# Fitting a minibinder to a haloarchaeal SWIM-type domain

A surface that mixes exposed hydrocarbon with many carboxylates poses an awkward chemical problem: a partner must cover the nonpolar patches without stranding charges away from water. This site, on a SWIM-type domain-containing protein from Haloferacales, presented such a mixture across its strands, loops and a short helix.

Target sequence: MTSKPNVPNTTAESTVDAVDERDVRALTETMFVDREAPDFYRVRTQRGDEYVVDTREPACTCPDFQYRDVRCKHVRRVQFEAGELDPDTVAADVHTALDALDDRLAALAARRAEYVGLLSTIDRFERR

Starting 64-residue minibinder: NVHADETLPRVIGFRDFIKRIYAESMADFEARGGSARNNRNFRRSKRRFDKMIARLNAAIAALQ

All structures and binding outcomes described here were predicted by computation, and none was measured.

In the starting model, binder helix 1 ran from the target's strands, around Phe40 and Val52, to its short helix at Gln66 and Tyr67. Helix 2 ran back toward target Asp39 and Asp54. Each trial mutated the incumbent, the best design so far, and was judged against it.

## The helix 2 face

Trial 1 combined Arg44→Tyr and Ser45→Tyr, and the model suggested that the pair hindered recognition of the target. Binder Arg44 had rested against target Asp69, while Ser45 had nestled against Phe65 and Gln66, hydrogen-bonding to the latter's backbone. The variant could not be placed reliably. A ring may not have fitted where serine sat, but neither mutation could be blamed alone.

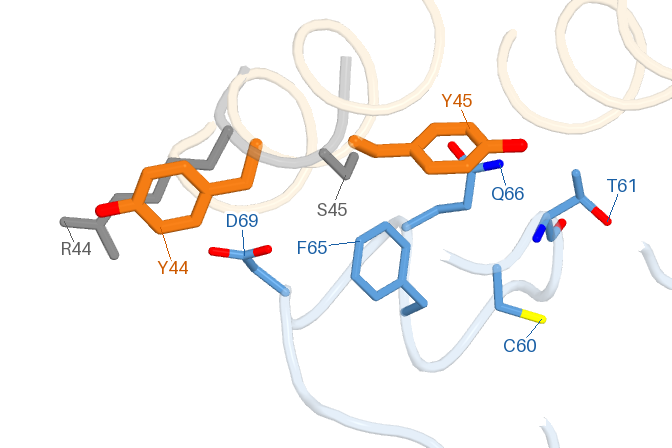
Arg44→Tyr and Ser45→Tyr laid onto the earlier pose near target Phe65, Gln66 and Asp69, with old side chains in gray, new ones in orange and target residues in blue. In every panel, a dashed line is a polar contact in that particular model; the text goes by what most predictions agree on, which may be fewer bonds.

With Arg55→Lys, in trial 2, binding was predicted to be poorer. The binder's arginine had formed salt bridges with target Asp39 and Asp54 while lying against Phe40 and the like-charged Arg56. Lysine kept the charge but gave no dependable binding mode, suggesting that the broad, flat guanidinium group mattered too.

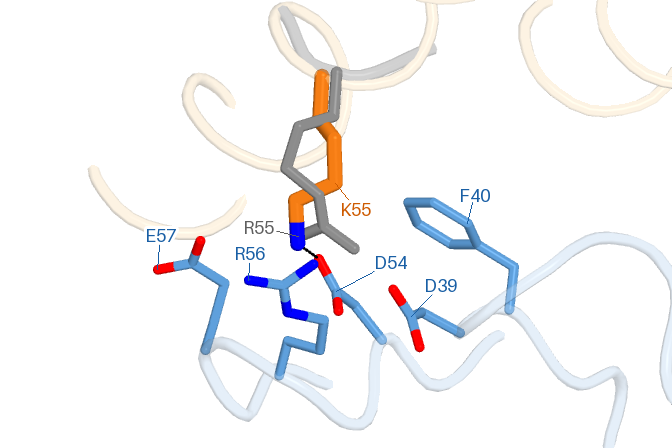
Arg55→Lys beside target Asp39, Phe40, Asp54 and Arg56.

Met52→Tyr, applied in trial 3, yielded a looser predicted binder. Methionine had fitted among target Phe40, Asp54 and Ala59, whereas the tyrosine variant's position was uncertain. A flexible thioether can follow an uneven surface, which a rigid phenol probably could not do here.

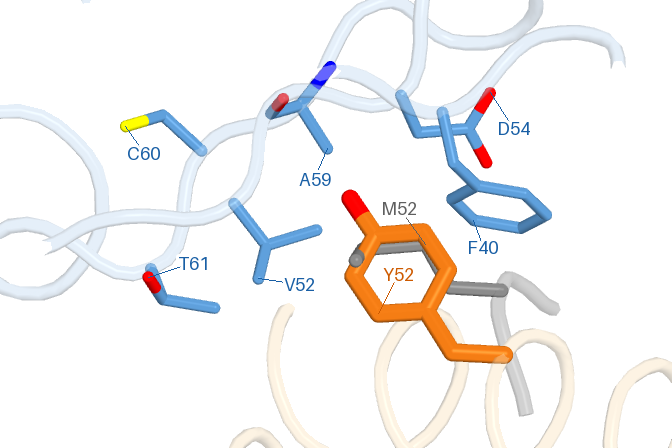
Met52→Tyr among target Phe40, Val52, Asp54 and Ala59.

In trial 4, the model suggested that Arg55→Met weakened recognition. No convincing complex emerged. Methionine offered a long chain that might lie against target Phe40, but nothing to replace the salt bridges to Asp39 and Asp54.

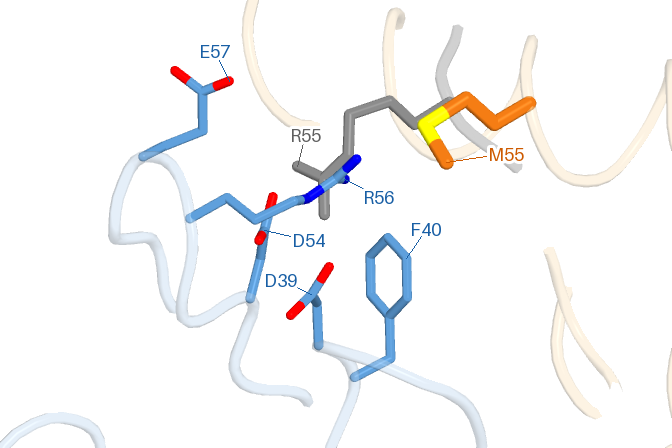
Arg55→Met near target Asp39, Phe40 and Asp54.

With Arg55→Trp, in trial 5, binding was expected to be poorer. Again the binder lacked a well-defined placement. Since neither a flat ring, a flexible chain nor a simple positive charge had replaced arginine, the target's aspartates and Phe40 seemed to favor its combination of shape and charge. The starting design remained the incumbent.

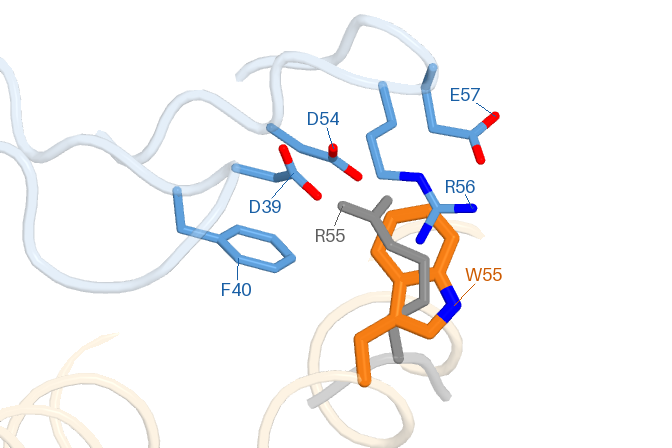
Arg55→Trp with target Asp39, Phe40, Asp54 and Arg56.

## The N-terminal loop and helix 1

Glu6→Val, applied to the binder's N-terminal loop in trial 6, yielded a tighter predicted binder and was carried forward. Glutamate had only grazed target Arg35, whereas valine settled against Arg35, Ala37 and Pro38, whose hydrocarbon portions plausibly suited a small nonpolar group. The binder shifted, and the backbone of its Asn1 gained hydrogen bonds to target Asp34 and the backbones of Val33 and Arg35. In exchange, binder Ile21, Tyr22 and Ser25 lost their respective contacts with target Thr61, Gln66 and Tyr67.

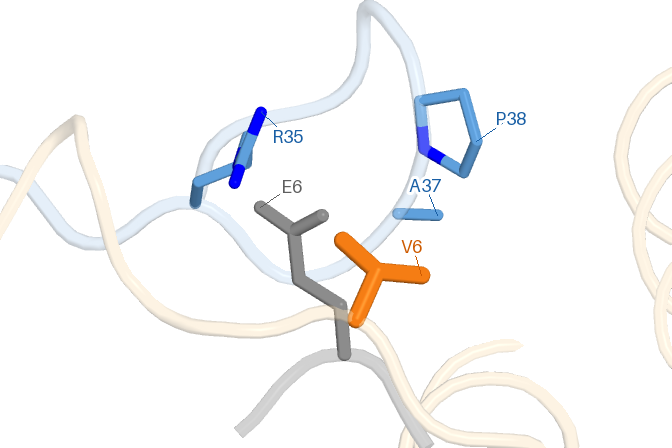
Glu6→Val beside target Arg35, Ala37 and Pro38, with the old binder laid onto the new pose.

In trial 7, the model suggested that Ile21→Leu left recognition about the same. Neither isomer made a persistent target contact from this helix 1 position, so moving the branch presumably had little to act on. Isoleucine stayed.

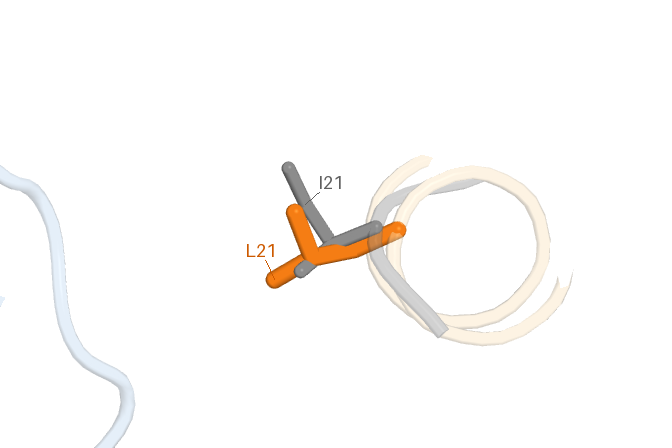
Ile21→Leu, with no target residue close enough to be drawn.

With Val2→Lys, in trial 8, predicted binding was far poorer. This loop valine had been tucked against target Val33, Tyr41 and Glu81, and the lysine variant had no trustworthy placement. Although Glu81 might seem to invite a positive charge, the spot apparently preferred a compact hydrophobic group.

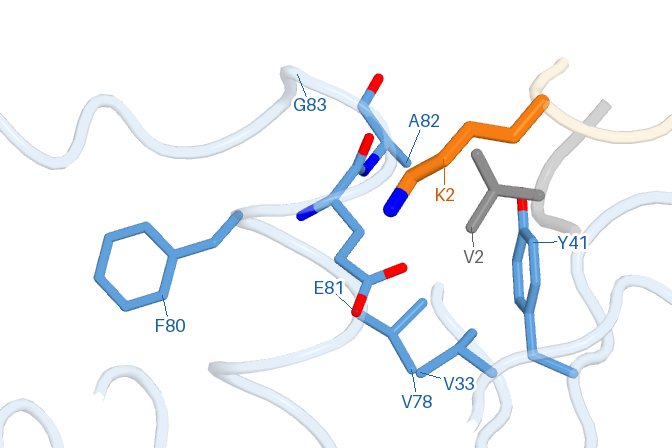
Val2→Lys laid onto the earlier pose near target Val33, Tyr41 and Glu81.

Ile18→Thr, in trial 9, yielded a much tighter predicted binder, which became the incumbent. Both side chains touched target Val52 from helix 1, so the local contact did not explain the gain. Elsewhere, binder Phe14 now reached target Arg42, Ile21 regained Thr61, and Phe29 met Tyr67. The smaller threonine may have let the helix seat more closely along its length.

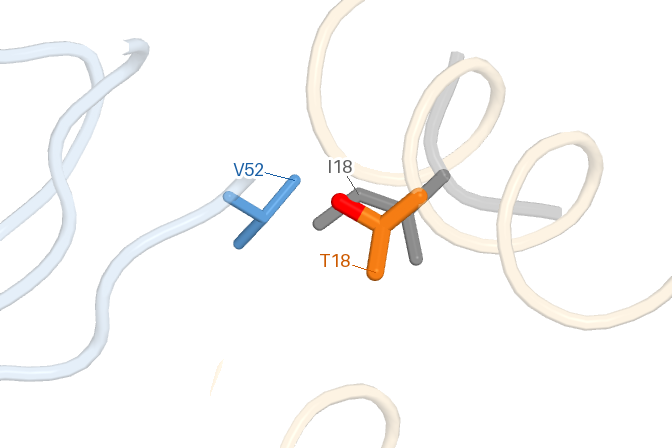
Ile18→Thr next to target Val52.

## The target's Asp69 loop and strands

In trial 10, the model suggested that Arg44→Asn had little effect on recognition. The helix 2 arginine had by now formed a salt bridge with target Asp69, while asparagine made no lasting contact. Such a pair may add little when water competes for both charges. Arginine was retained, although it appeared dispensable.

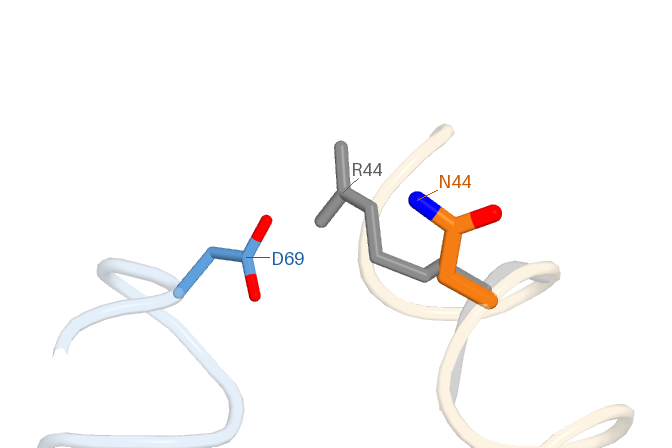
Arg44→Asn near target Asp69.

With Val2→Tyr, in trial 11, binding was expected to be far poorer. Tyrosine gave up valine's seat against target Val33, Tyr41 and Glu81 and merely brushed Arg35, while binder Asn1 lost its hydrogen bonds to the strand. New contacts from binder Tyr22, Asn41 and Phe42 around target Gln66 and Tyr67 did not compensate. Together with the lysine result, this implied that a larger, more polar residue here unseated the N terminus.

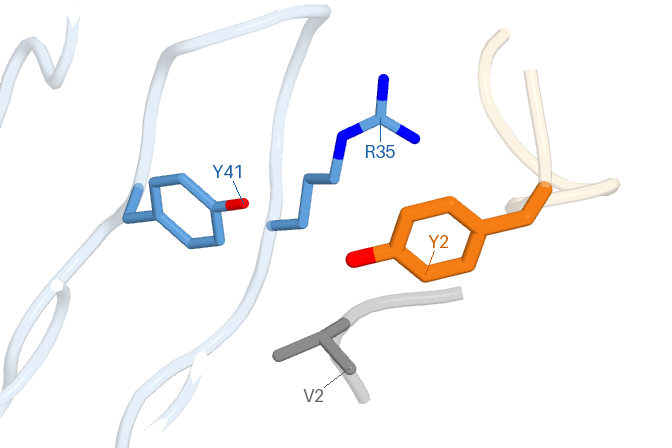
Val2→Tyr near target Arg35 and Tyr41, with the old binder laid onto the new pose.

Arg10→Ile, applied in trial 12, yielded a much looser predicted binder. From helix 1, arginine had hydrogen-bonded to the backbone of target Arg35 and paired with Glu36. Isoleucine could do neither and scarcely reached Glu36. The binder shifted and lost the Asn1 hydrogen bonds, although its Tyr22 picked up target Gln66, and its Asn41 met Arg68 and Asp69. Arg10 probably helped hold the neighboring loop in register with the strand.

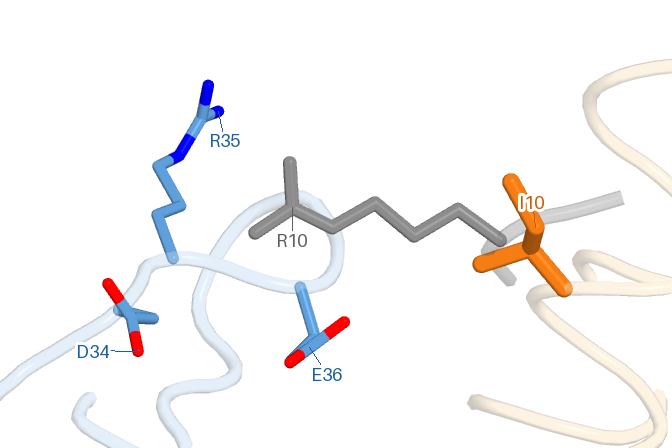
Arg10→Ile beside target Asp34, Arg35 and Glu36.

In trial 13, the model suggested that Phe17→Leu hindered recognition. The helix 1 ring had spanned target Arg42, Glu50 and Val52, but leucine reached only Arg42. Binder Arg32 also let go of target Tyr67, and binder Phe49 of Thr61. The broad aromatic face seemed better suited to covering the strands, and it stayed.

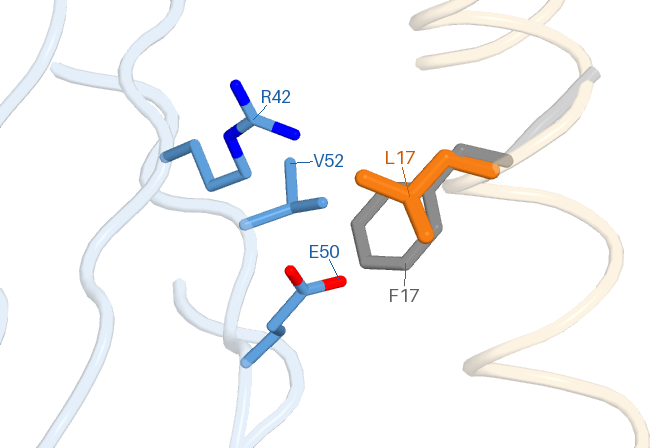
Phe17→Leu with target Arg42, Glu50 and Val52.

## The target's short helix and adjoining loop

With Asp5→Glu and Arg48→Met together, in trial 14, binding was predicted to be better, and both entered the incumbent. In the binder's loop, Asp5 had only skimmed target Arg35, and glutamate found no consistent partner. On helix 2, Arg48 had touched target Phe65 and paired with Asp69, whereas methionine lay across Ala59, Thr61, Phe65 and Gln66.

The backbone of binder His3 gained a hydrogen bond to target Arg35, binder Arg44 gained one to the Gln66 backbone, and binder Asn41 came against Tyr67. Meanwhile, binder Arg55 lost its salt bridge to Asp39. Methionine's broader packing was a plausible source of the improvement, but neither mutation was tested alone.

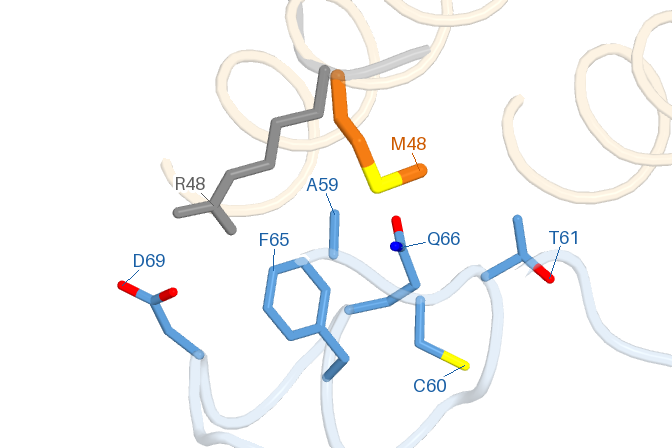
Arg48→Met among target Ala59, Thr61, Phe65, Gln66 and Asp69.

Asn41→His and Leu56→Arg, applied together in trial 15, yielded a far looser predicted binder. On helix 2, Asn41 had contacted target Tyr67 and hydrogen-bonded to its backbone, while Leu56 had leaned on Phe40. The variant's binding geometry was unresolved. Histidine may have spoiled the hydrogen bond, or arginine may have put charge on a nonpolar patch, and the trial could not separate these possibilities.

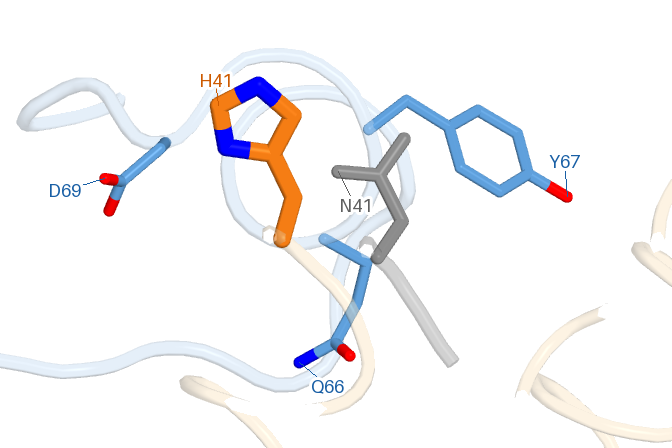
Asn41→His near target Gln66, Tyr67 and Asp69.

In trial 16, the model suggested that Arg32→Leu left recognition essentially unchanged. Leucine kept this helix 1 position against target Tyr67 but lost the hydrogen bond. Binder Ser25 gained a hydrogen bond to target Gln66, which Phe29 also touched, and binder Met48 reached Cys60. Either the lost bond mattered little or these gains offset it. The mutation was not kept.

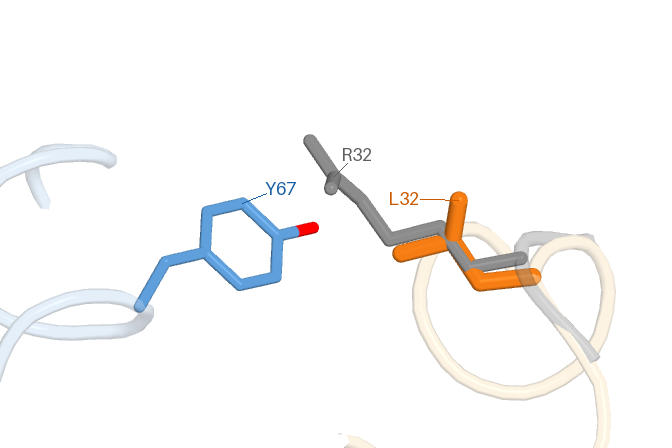
Arg32→Leu beside target Tyr67.

With Lys51→Arg, in trial 17, binding was expected to be comparable. Both residues formed a salt bridge from helix 2 to target Glu57, suggesting that either positive group served there. Lysine stayed.

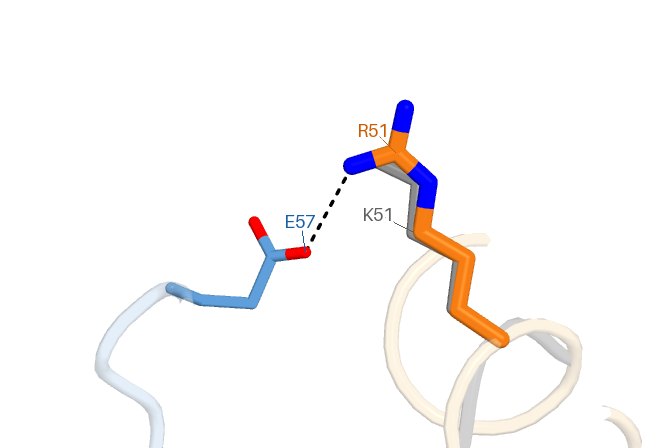
Lys51→Arg beside target Glu57.

## The whole interface

The best design was that of trial 14, carrying Asp5→Glu, Glu6→Val, Ile18→Thr and Arg48→Met. Its predicted binding ranked far above that of the start, and its interface was modelled with confidence.

Final sequence: NVHAEVTLPRVIGFRDFTKRIYAESMADFEARGGSARNNRNFRRSKRMFDKMIARLNAAIAALQ

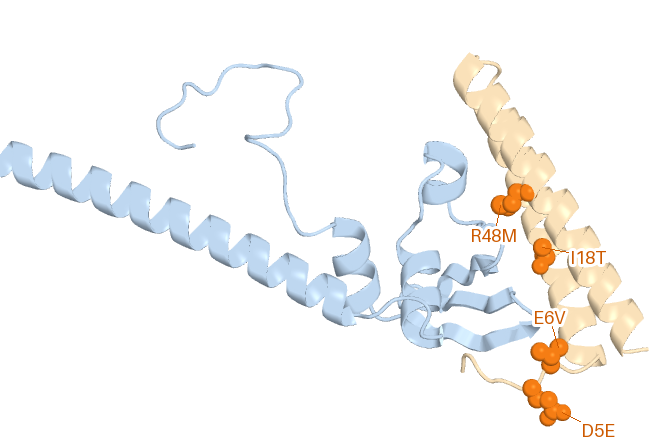
The final complex, with the target in pale blue, the binder in pale orange and the side chains that differ from the start as orange spheres.

The predictions favored a binder whose N-terminal backbone hydrogen-bonded along target Val33 to Arg35, supported by compact hydrophobic valines at binder positions 2 and 6 and by Arg10 paired with target Glu36. On helix 1, they favored an aromatic ring at 17 and the smaller threonine at 18, both over target Val52. Binder Phe14 covered the same strands, although it was never varied.

On helix 2, the preferred designs had flexible methionine at 52 and arginine at 55, beside target Phe40 and Asp54. Binder Asn41, Ser45, Met48 and Leu56 completed that face, with evidence only from paired mutations. Positions 21, 32, 44 and 51 each tolerated the one substitute tried.

The predictions argued against lengthening or enlarging Val2, removing the polar grip of Arg10, trimming Phe17 to leucine, putting a phenol at 52, or treating Arg55 as just a positive charge. Overall, they favored nonpolar side chains sized to their patches, held in register by backbone hydrogen bonds and a few well-placed arginines.